Shaping a nanobody to a Digenea UPF0506 domain

The surface that the binder covers on this target, a UPF0506 domain-containing protein from Digenea, is made mostly of loops, with a little strand. It mixes aromatic and aliphatic side chains with acidic and basic ones. The sequence shown may be just one domain of the protein.

Target sequence: MQFTQTTSIFTALLMLLVVSNTERCGQLGEKCSRFYKDQLPCCWPNKCQQVDEYTGKCVTCIKTDEFCVDSSECCSKSCHLYLCT

The binder is a nanobody (VHH) of 126 residues, numbered sequentially rather than by an antibody scheme.

Starting sequence: QVQLVESGGGSVQAGGSLRLSCAASGNTSSIGVMGWFRQAPGKEREGVAALITKGDRTYYADSVKGRFTVSLDNAKNTVYLQMNSLKPEDTALYYCAALAFIYNVATGKWDKYDYWGQGTQVTVSA

Backbone model:
């Protein structure tokens, strides 16, 4: 019955890999989206900067003329009319 | 071009409710965000609520959280603002706004454009 113990260890290692992948957040510069179905969130405290209709990137703060909803997420600390000033 | 038309404003007593509507027309497929801003007399225009039109995310100003709800009817290209438990300080001219993304072949980038309605007055009496 050594057979089943060896298989169990291998299966346990695969489960650990699966769990690690499902808990991953987006690192700085990685792809994200605020518009389309939720992808992995950016790792706190990084923000998702939506660059166009389809694409966003994880950033430390959102640049001028990029989409925002709250002033605190902008590098300028100012969000007006859905765009960082 | 996108055109936005608000409706549903009016007068109500404190504690009452109103529902604002904003119908979008024109190139509505380019719209990524729709939402509401308001301007009270002597104050600057402020954001109230926003909805991502191609997702399920919504955003609210702290002063309206728990009282206001923004929603979208995609079939009608219409965003709604349900305003409950209204207070006199909610008195303002309410504007619908939209942010559109349009691909620019010359630069290879997406340009961003904001569109505004004419506004609808909400008055809350004590």
């Amino acid at each position: 019955m050594q057979f089943t113990q060896t298989t169990s260890i291998f299966t346990a290692l695969l489960m650990l890999l699966v769990v690690s992948n499902t808990e991953r957040c987006g690192q700085l510069g990685e792809k994200c989206s605020r518009f389309y179905k939720d992808q992995l969130p950016c790792c706190w405290p990084n923000k998702c900067q939506q660059v166009d209709e389809y694409t966003g990137k994880c950033v430390t703060c959102i640049k001028t003329d990029e989409f925002c909803v709250d002033s605190s997420e902008c590098c300028s600390k100012s969000c007006h009319l859905y765009l960082c000033t | 071009q996108v055109q936005l038309v608000e409706s549903g404003g009016g007068s109500v007593q404190a504690g009452g409710s109103l529902r604002l509507s904003c119908a979008a027309s024109g190139n509505t497929s380019s719209i990524g965000v729709m939402g509401w801003f308001r301007q009270a007399p002597g104050k600057e225009r402020e954001g109230v609520a926003a909805l991502i039109t191609k997702g399920d995310r919504t955003y609210y100003a702290d002063s309206v959280k728990g009282r206001f709800t923004v929603s979208l009817d995609n079939a009608k290209n219409t965003v709604y603002l349900q305003m409950n438990s209204l207070k006199p300080e909610d008195t303002a001219l309410y504007y619908c706004a939209a942010l559109a993304f349009i691909y620019n072949v010359a630069t290879g980038k997406w340009d961003k454009y904001d569109y505004w309605g004419q506004g609808t007055q909400v008055t809350v009496s004590a």

Every verdict on binding here comes from assessing predicted structures, so structures and outcomes alike are computed, not measured. Each design is made from the best so far, the baseline, and compared with it. The first baseline is the starting nanobody, which cannot be placed reliably on the target.

We begin with K54Y/G55V in CDR2, where the binder's Lys54 and Gly55 have no contacts we can trust. With the pair in place, predicted binding falls. The placement remains uncertain, so contacts offer no explanation, and both mutations are dropped.

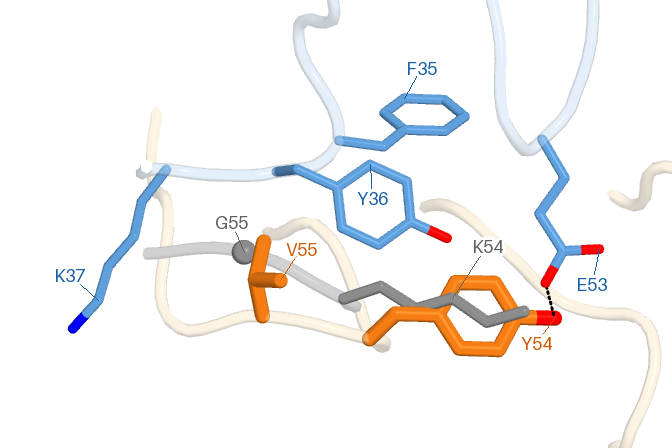
K54Y/G55V is shown with the target's Phe35, Tyr36, Lys37 and Glu53, with old side chains in gray, new ones in orange and target residues in blue. Throughout, dashed lines are the polar contacts of just the one model drawn; the text goes by what most predictions agree on, which may be fewer bonds.

A97M lengthens the binder's Ala97 in CDR3, which likewise has no known partner. In terms of predicted binding, this design is on par with the baseline. It still has no dependable position on the target, and alanine stays.

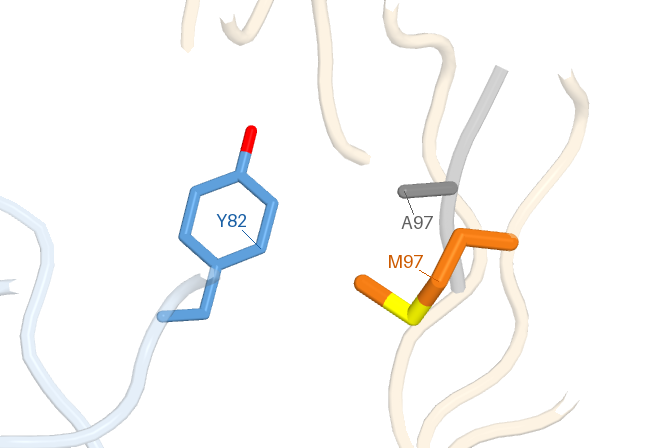
A97M is shown with the target's Tyr82.

G32N gives a side chain to the binder's Gly32 in CDR1, also without established contacts. As a result, predicted affinity is gained. The nanobody now adopts a credible pose, with Asn32 against the target's Phe35. Asparagine may help through that contact, or by restricting a loop that glycine leaves flexible. G32N enters the baseline.

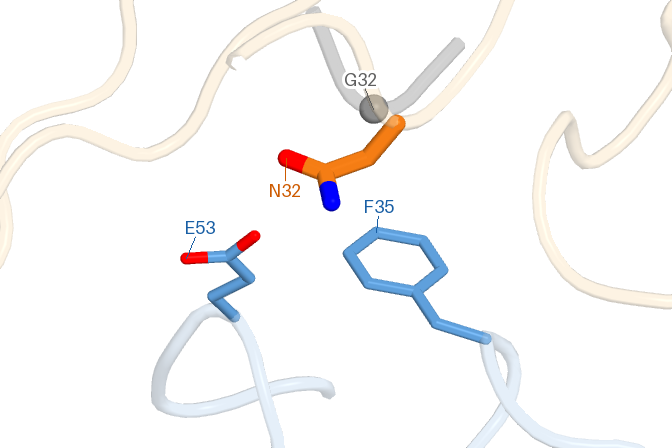
G32N is shown with the target's Phe35 and Glu53.

G35S alters the binder's Gly35 in CDR1, whose backbone hydrogen-bonds to the target's Tyr82. With serine in place, modelled binding stays level. Ser35 rests against that tyrosine instead, while the binder's Val33 and Leu99 lose touch with it and Lys112 leaves the target's Glu66. The new contact may offset these losses, and glycine is kept.

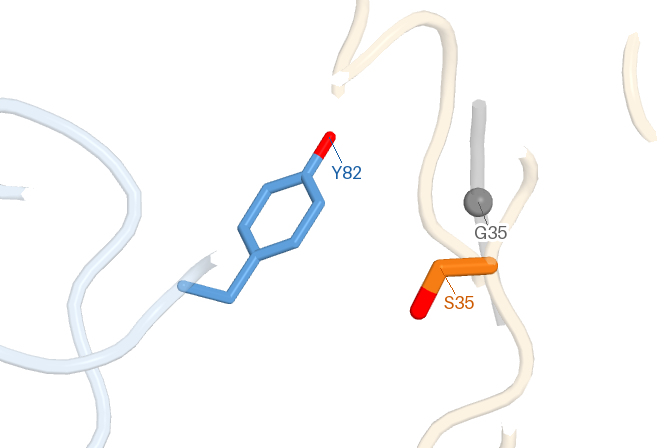
G35S is shown with the target's Tyr82.

Y59S removes the ring of the binder's Tyr59 in CDR2, which lies against the target's Val69. The change presumably makes the binder inferior to the baseline, by prediction. The pose becomes unreliable, perhaps because serine is too short to cover valine's hydrophobic surface. Tyr59 stays.

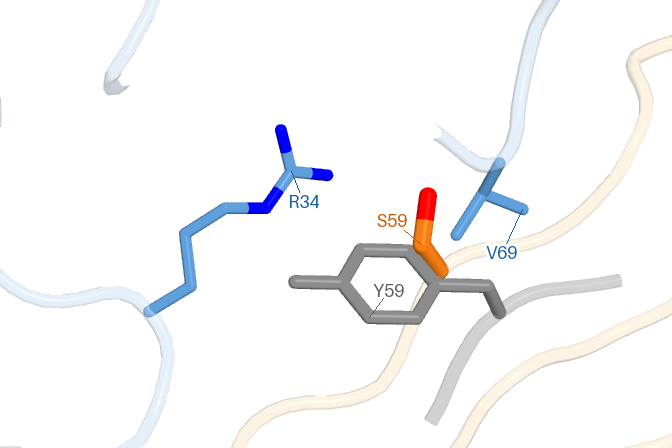
Y59S is shown with the target's Arg34 and Val69.

I52T replaces the binder's Ile52 in CDR2, which touches the target's Phe35 and Phe67. Predicted affinity is neither gained nor lost. Thr52 reaches only Phe35, and the binder's Gly55 forms a backbone hydrogen bond with the backbone of that same residue. The contact from this position to Phe67 appears dispensable, but the baseline is unchanged.

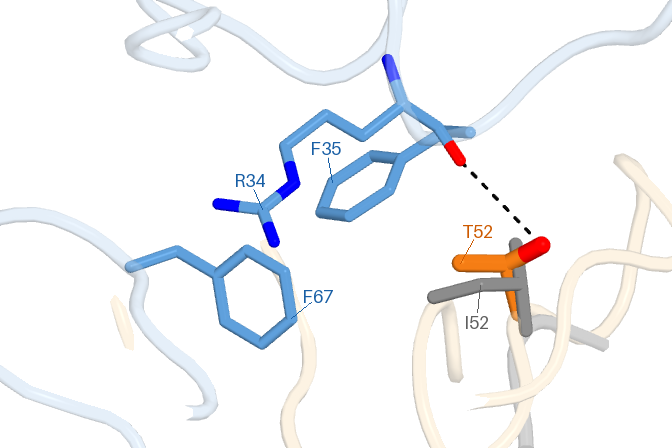
I52T is shown with the target's Arg34, Phe35 and Phe67.

V33Y/I52V changes the binder's Val33 in CDR1 together with Ile52. Both contact the target's Phe35 and Phe67, and Val33 also meets Tyr82. With these mutations in place, computed binding falls, and no trustworthy pose remains. Since position 52 tolerates threonine, which is shaped like valine, crowding by the new Tyr33 is the likelier cause, though it is not tested alone. Neither mutation is kept.

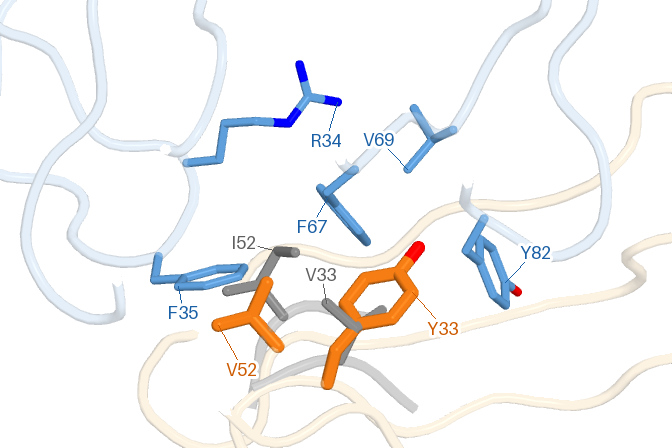
V33Y/I52V is shown with the target's Phe35, Phe67 and Tyr82.

Y59R puts a long, charged side chain where the binder's Tyr59 meets the target's Val69. The design is predicted to bind less well than the baseline. As with serine, the placement becomes uncertain. Neither a small polar residue nor a long basic one stands in for tyrosine, which suggests that the ring matters, and it is retained.

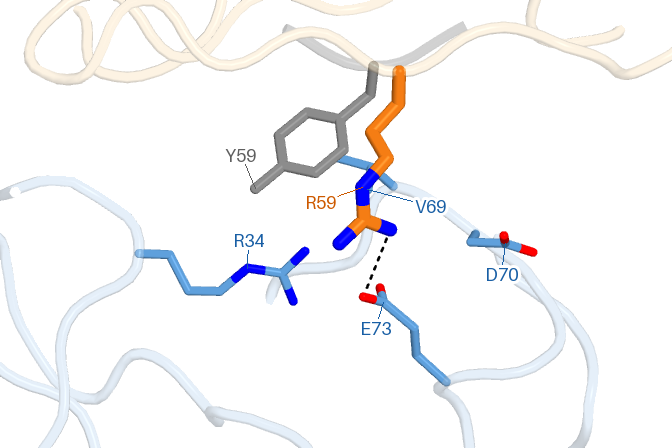
Y59R is shown with the target's Arg34, Val69, Asp70 and Glu73.

W110Y exchanges aromatic residues in CDR3, where the binder's Trp110 lies along the target's Asp52, Glu53 and Tyr54. Expected affinity is essentially unchanged. Tyr110 keeps the acidic pair and lets go of the target's Tyr54, so a smaller ring seems sufficient. With nothing gained, tryptophan stays.

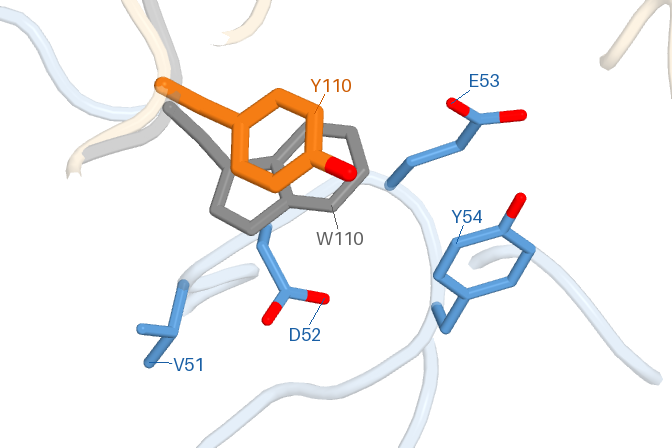
W110Y is shown with the target's Asp52, Glu53 and Tyr54.

D56R reverses the charge of the binder's Asp56 in CDR2, which touches the target's Lys37. With arginine in place, predicted binding stays level. Arg56 finds no lasting partner, while the backbone bond between the binder's Gly55 and the target's Phe35 appears again. An acid beside that lysine is apparently not essential, though Asp56 remains in the baseline.

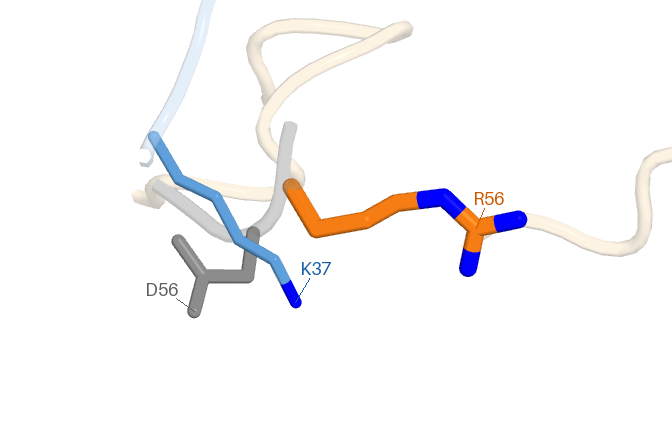
D56R is shown with the target's Lys37.

I52A/R57I makes two changes in CDR2. The binder's Ile52 contacts the target's Phe35 and Phe67, and its Arg57 rests on the target's Arg34. In terms of predicted binding, the pair makes the binder superior to the baseline. Ala52 keeps only Phe35, while Ile57 lies along the target's Phe35, Tyr36 and Lys37.

Nearby, the binder's Gly55 bonds backbone to backbone with the target's Phe35, Asp56 trades packing on the target's Lys37 for a backbone hydrogen bond, and Tyr59 hydrogen-bonds to the backbone of the target's Arg34. Smaller side chains may let the two loops settle together, but this design cannot divide the credit. Both mutations are carried forward.

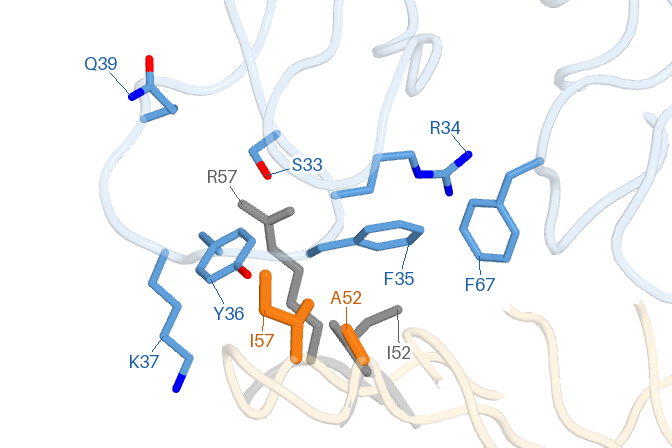
I52A/R57I is shown with the target's Arg34, Phe35, Tyr36, Lys37 and Phe67.

F101L/W110G removes two aromatic side chains from CDR3. The binder's Phe101 touches the target's Phe35, Gln50, Asp52 and Glu53, and Trp110 covers the target's Asp52, Glu53 and Tyr54. As a result of the pair, predicted affinity is lost. Leu101 no longer reaches Glu53, and Gly110 only grazes the target's Val51 and Asp52.

The binder's Lys54 also loses its salt bridge to the target's Glu53, and Leu99 leaves the target's Leu83. New contacts from the binder's Tyr103 and Lys112 apparently cannot make up for the missing rings, although either mutation could be responsible. Both are dropped.

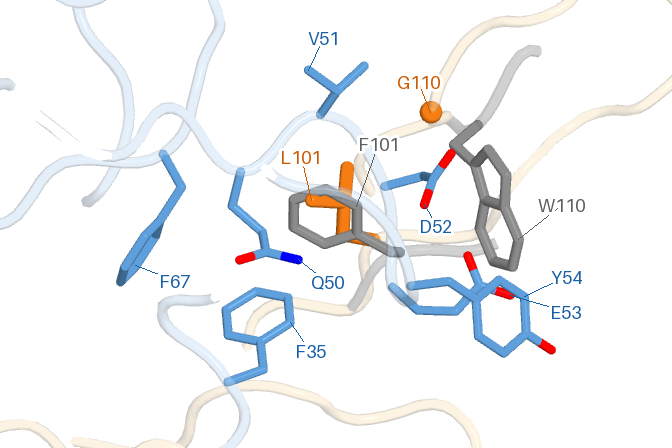
F101L/W110G is shown with the target's Phe35, Gln50, Val51, Asp52, Glu53 and Tyr54.

V33F/K54R enlarges the binder's Val33, set among the target's Phe35, Phe67 and Tyr82, and replaces Lys54, which touches the target's Tyr36 and pairs with Glu53. With both in place, modelled binding falls sharply. Phe33 keeps valine's partners, and Arg54 keeps Tyr36 but forms no salt bridge.

Elsewhere, the binder's Gly35, Leu99 and Trp110 lose their links to the target's Tyr82, Leu83 and Tyr54, respectively. A ring at position 33 may wedge the surfaces apart, which would also fit V33Y/I52V, but the lost salt bridge could matter too. The baseline stands.

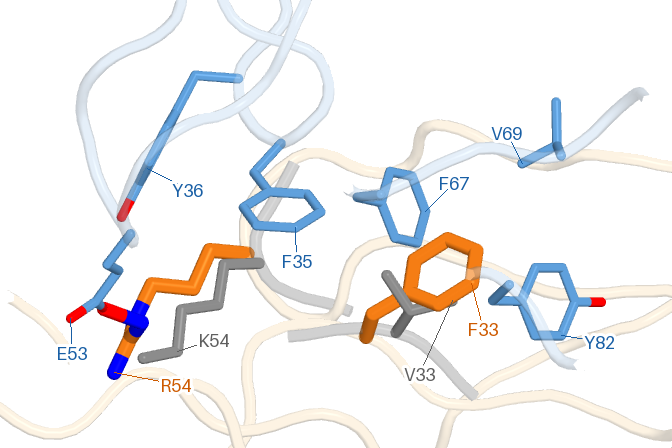
V33F/K54R is shown with the target's Phe35, Tyr36, Glu53, Phe67 and Tyr82.

D114P replaces the binder's Asp114 in CDR3, which just brushes the target's Leu81. The mutation is predicted to make the binder superior to the baseline. Pro114 sits against the target's Leu83. A nonpolar ring probably suits these leucines better than a carboxylate that prefers water, and proline may also stiffen the loop. D114P joins the baseline.

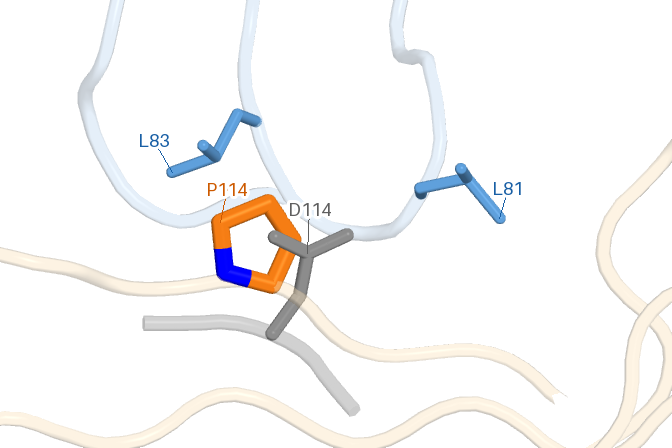
D114P is shown with the target's Leu81 and Leu83.

A52M/I57V lengthens the binder's Ala52, which touches the target's Phe35, and shortens Ile57, which lies along the target's Phe35, Tyr36 and Lys37. Computed affinity is neither gained nor lost. Met52 adds the target's Phe67, and Val57 keeps isoleucine's partners. The binder's Asp56 gains a salt bridge to the target's Lys37, while Tyr59 loses its bond to the backbone of the target's Arg34. These changes may cancel, and the pair is not adopted.

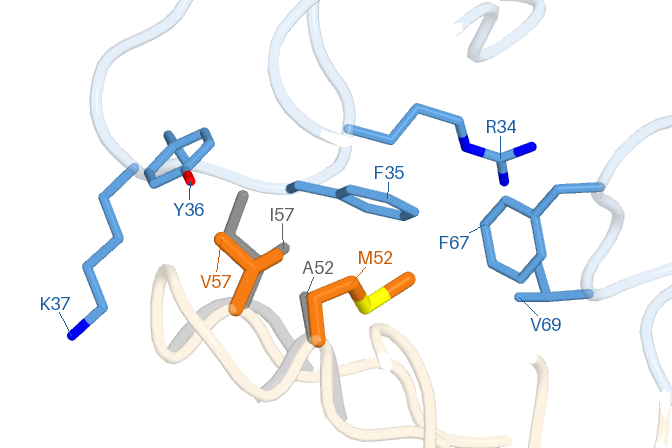
A52M/I57V is shown with the target's Phe35, Tyr36, Lys37 and Phe67.

L99N substitutes a polar side chain of similar size for the binder's Leu99 in CDR3, which contacts the target's Phe67, Tyr82 and Leu83. With asparagine in place, predicted binding falls steeply. Asn99 retains only Tyr82, and the binder's Val33 comes away from the target's Phe35. An amide is probably costly to bury in this hydrophobic patch and fills it poorly. Leucine stays.

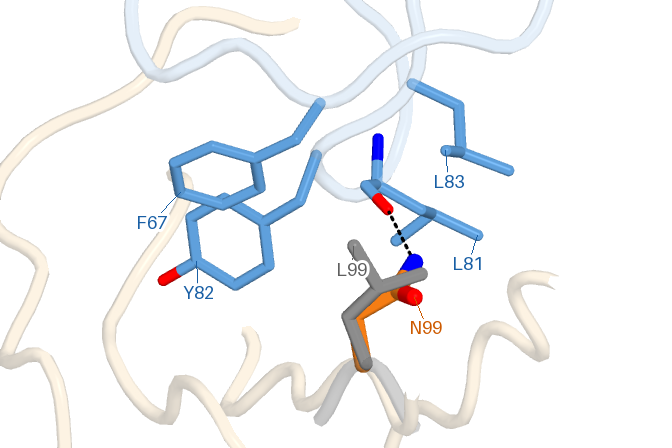
L99N is shown with the target's Phe67, Leu81, Tyr82 and Leu83.

G55M/I57S changes the binder's Gly55, bonded through its backbone to the target's Phe35, and Ile57, which covers the target's Phe35, Tyr36 and Lys37. In predicted binding, this design is far inferior to the baseline. The nanobody shifts, taking Met55 onto the target's Phe35, Phe67 and Val69, and Ser57 into hydrogen bonds with the target's Tyr82.

Other new contacts form, but the binder's Gly35 and framework Phe37 lose that tyrosine, and Val33 loses the target's Phe35. Added bulk at 55, lost bulk at 57, or both may unseat CDR2. Neither mutation is kept.

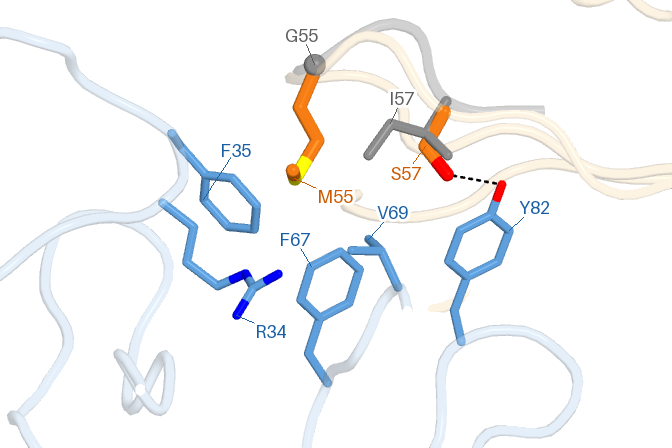
G55M/I57S is shown with the target's Phe35, Phe67, Val69 and Tyr82, with the old binder laid onto the new pose.

I57R restores the original residue in place of the binder's Ile57, which rests along the target's Phe35, Tyr36 and Lys37. As a result, predicted affinity is gained. Arg57 keeps those partners, adds the target's Arg34, and takes over from the binder's Gly55 in bonding to the backbone of Phe35. The binder's Asn32 now hydrogen-bonds to the target's Glu53, and Lys54 exchanges packing on the target's Tyr36 for a backbone hydrogen bond.

Arginine's long chain seems to fit this loop well once position 52 is small. That hints that I52A drove the earlier gain, although D114P has since changed the background. I57R is kept.

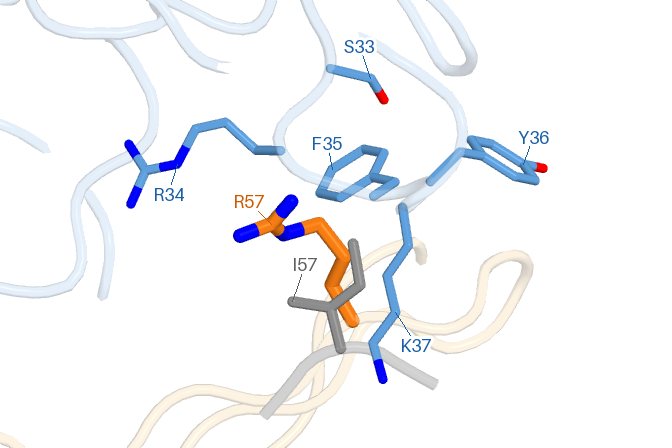
I57R is shown with the target's Arg34, Phe35, Tyr36 and Lys37.

This design is the best overall. It differs from the start by G32N/I52A/D114P, has a confidently modelled interface, and is predicted to bind far better.

Final sequence: QVQLVESGGGSVQAGGSLRLSCAASGNTSSINVMGWFRQAPGKEREGVAALATKGDRTYYADSVKGRFTVSLDNAKNTVYLQMNSLKPEDTALYYCAALAFIYNVATGKWDKYPYWGQGTQVTVSA

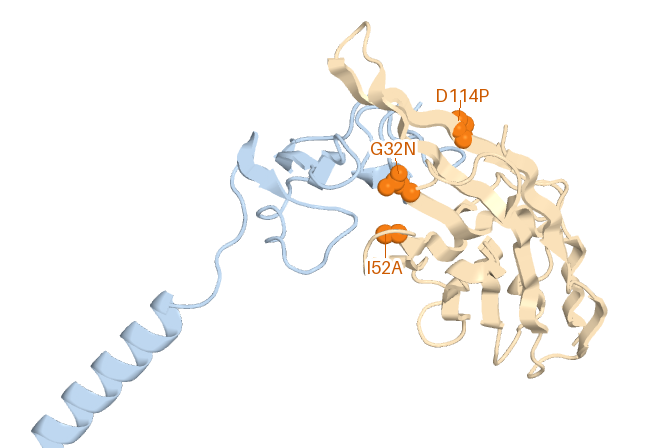
The whole final complex is shown with the target in pale blue, the binder in pale orange and the side chains that differ from the start as orange spheres.

The predictions favor a binder that covers the target's hydrophobic Phe35, Phe67, Leu81, Tyr82 and Leu83 with nonpolar side chains of moderate size. On the binder, that means leucine at 99, proline rather than aspartate at 114, and probably valine at 33. Framework residues Phe37, Arg45 and Trp116 complete the cover over the target's Leu81.

Along the target's loop from Arg34 to Lys37, the models favor a close-fitting CDR2 with backbone hydrogen bonds, tyrosine at binder position 59, and arginine at 57 alongside alanine at 52, a position that tolerates several sizes. Around the target's Asp52 and Glu53, the preferred design offers asparagine at binder position 32, lysine at 54 and aromatic rings at 101 and 110, while its Lys112 pairs with the target's Glu66.

The clearest things to avoid, by these predictions, are a polar residue at binder position 99 and loss of the ring at 59. Large rings at 33, replacing Lys54 or Gly55, serine at 57, and removing the rings at 101 and 110 are also suspect, though each is seen only in combination with another mutation.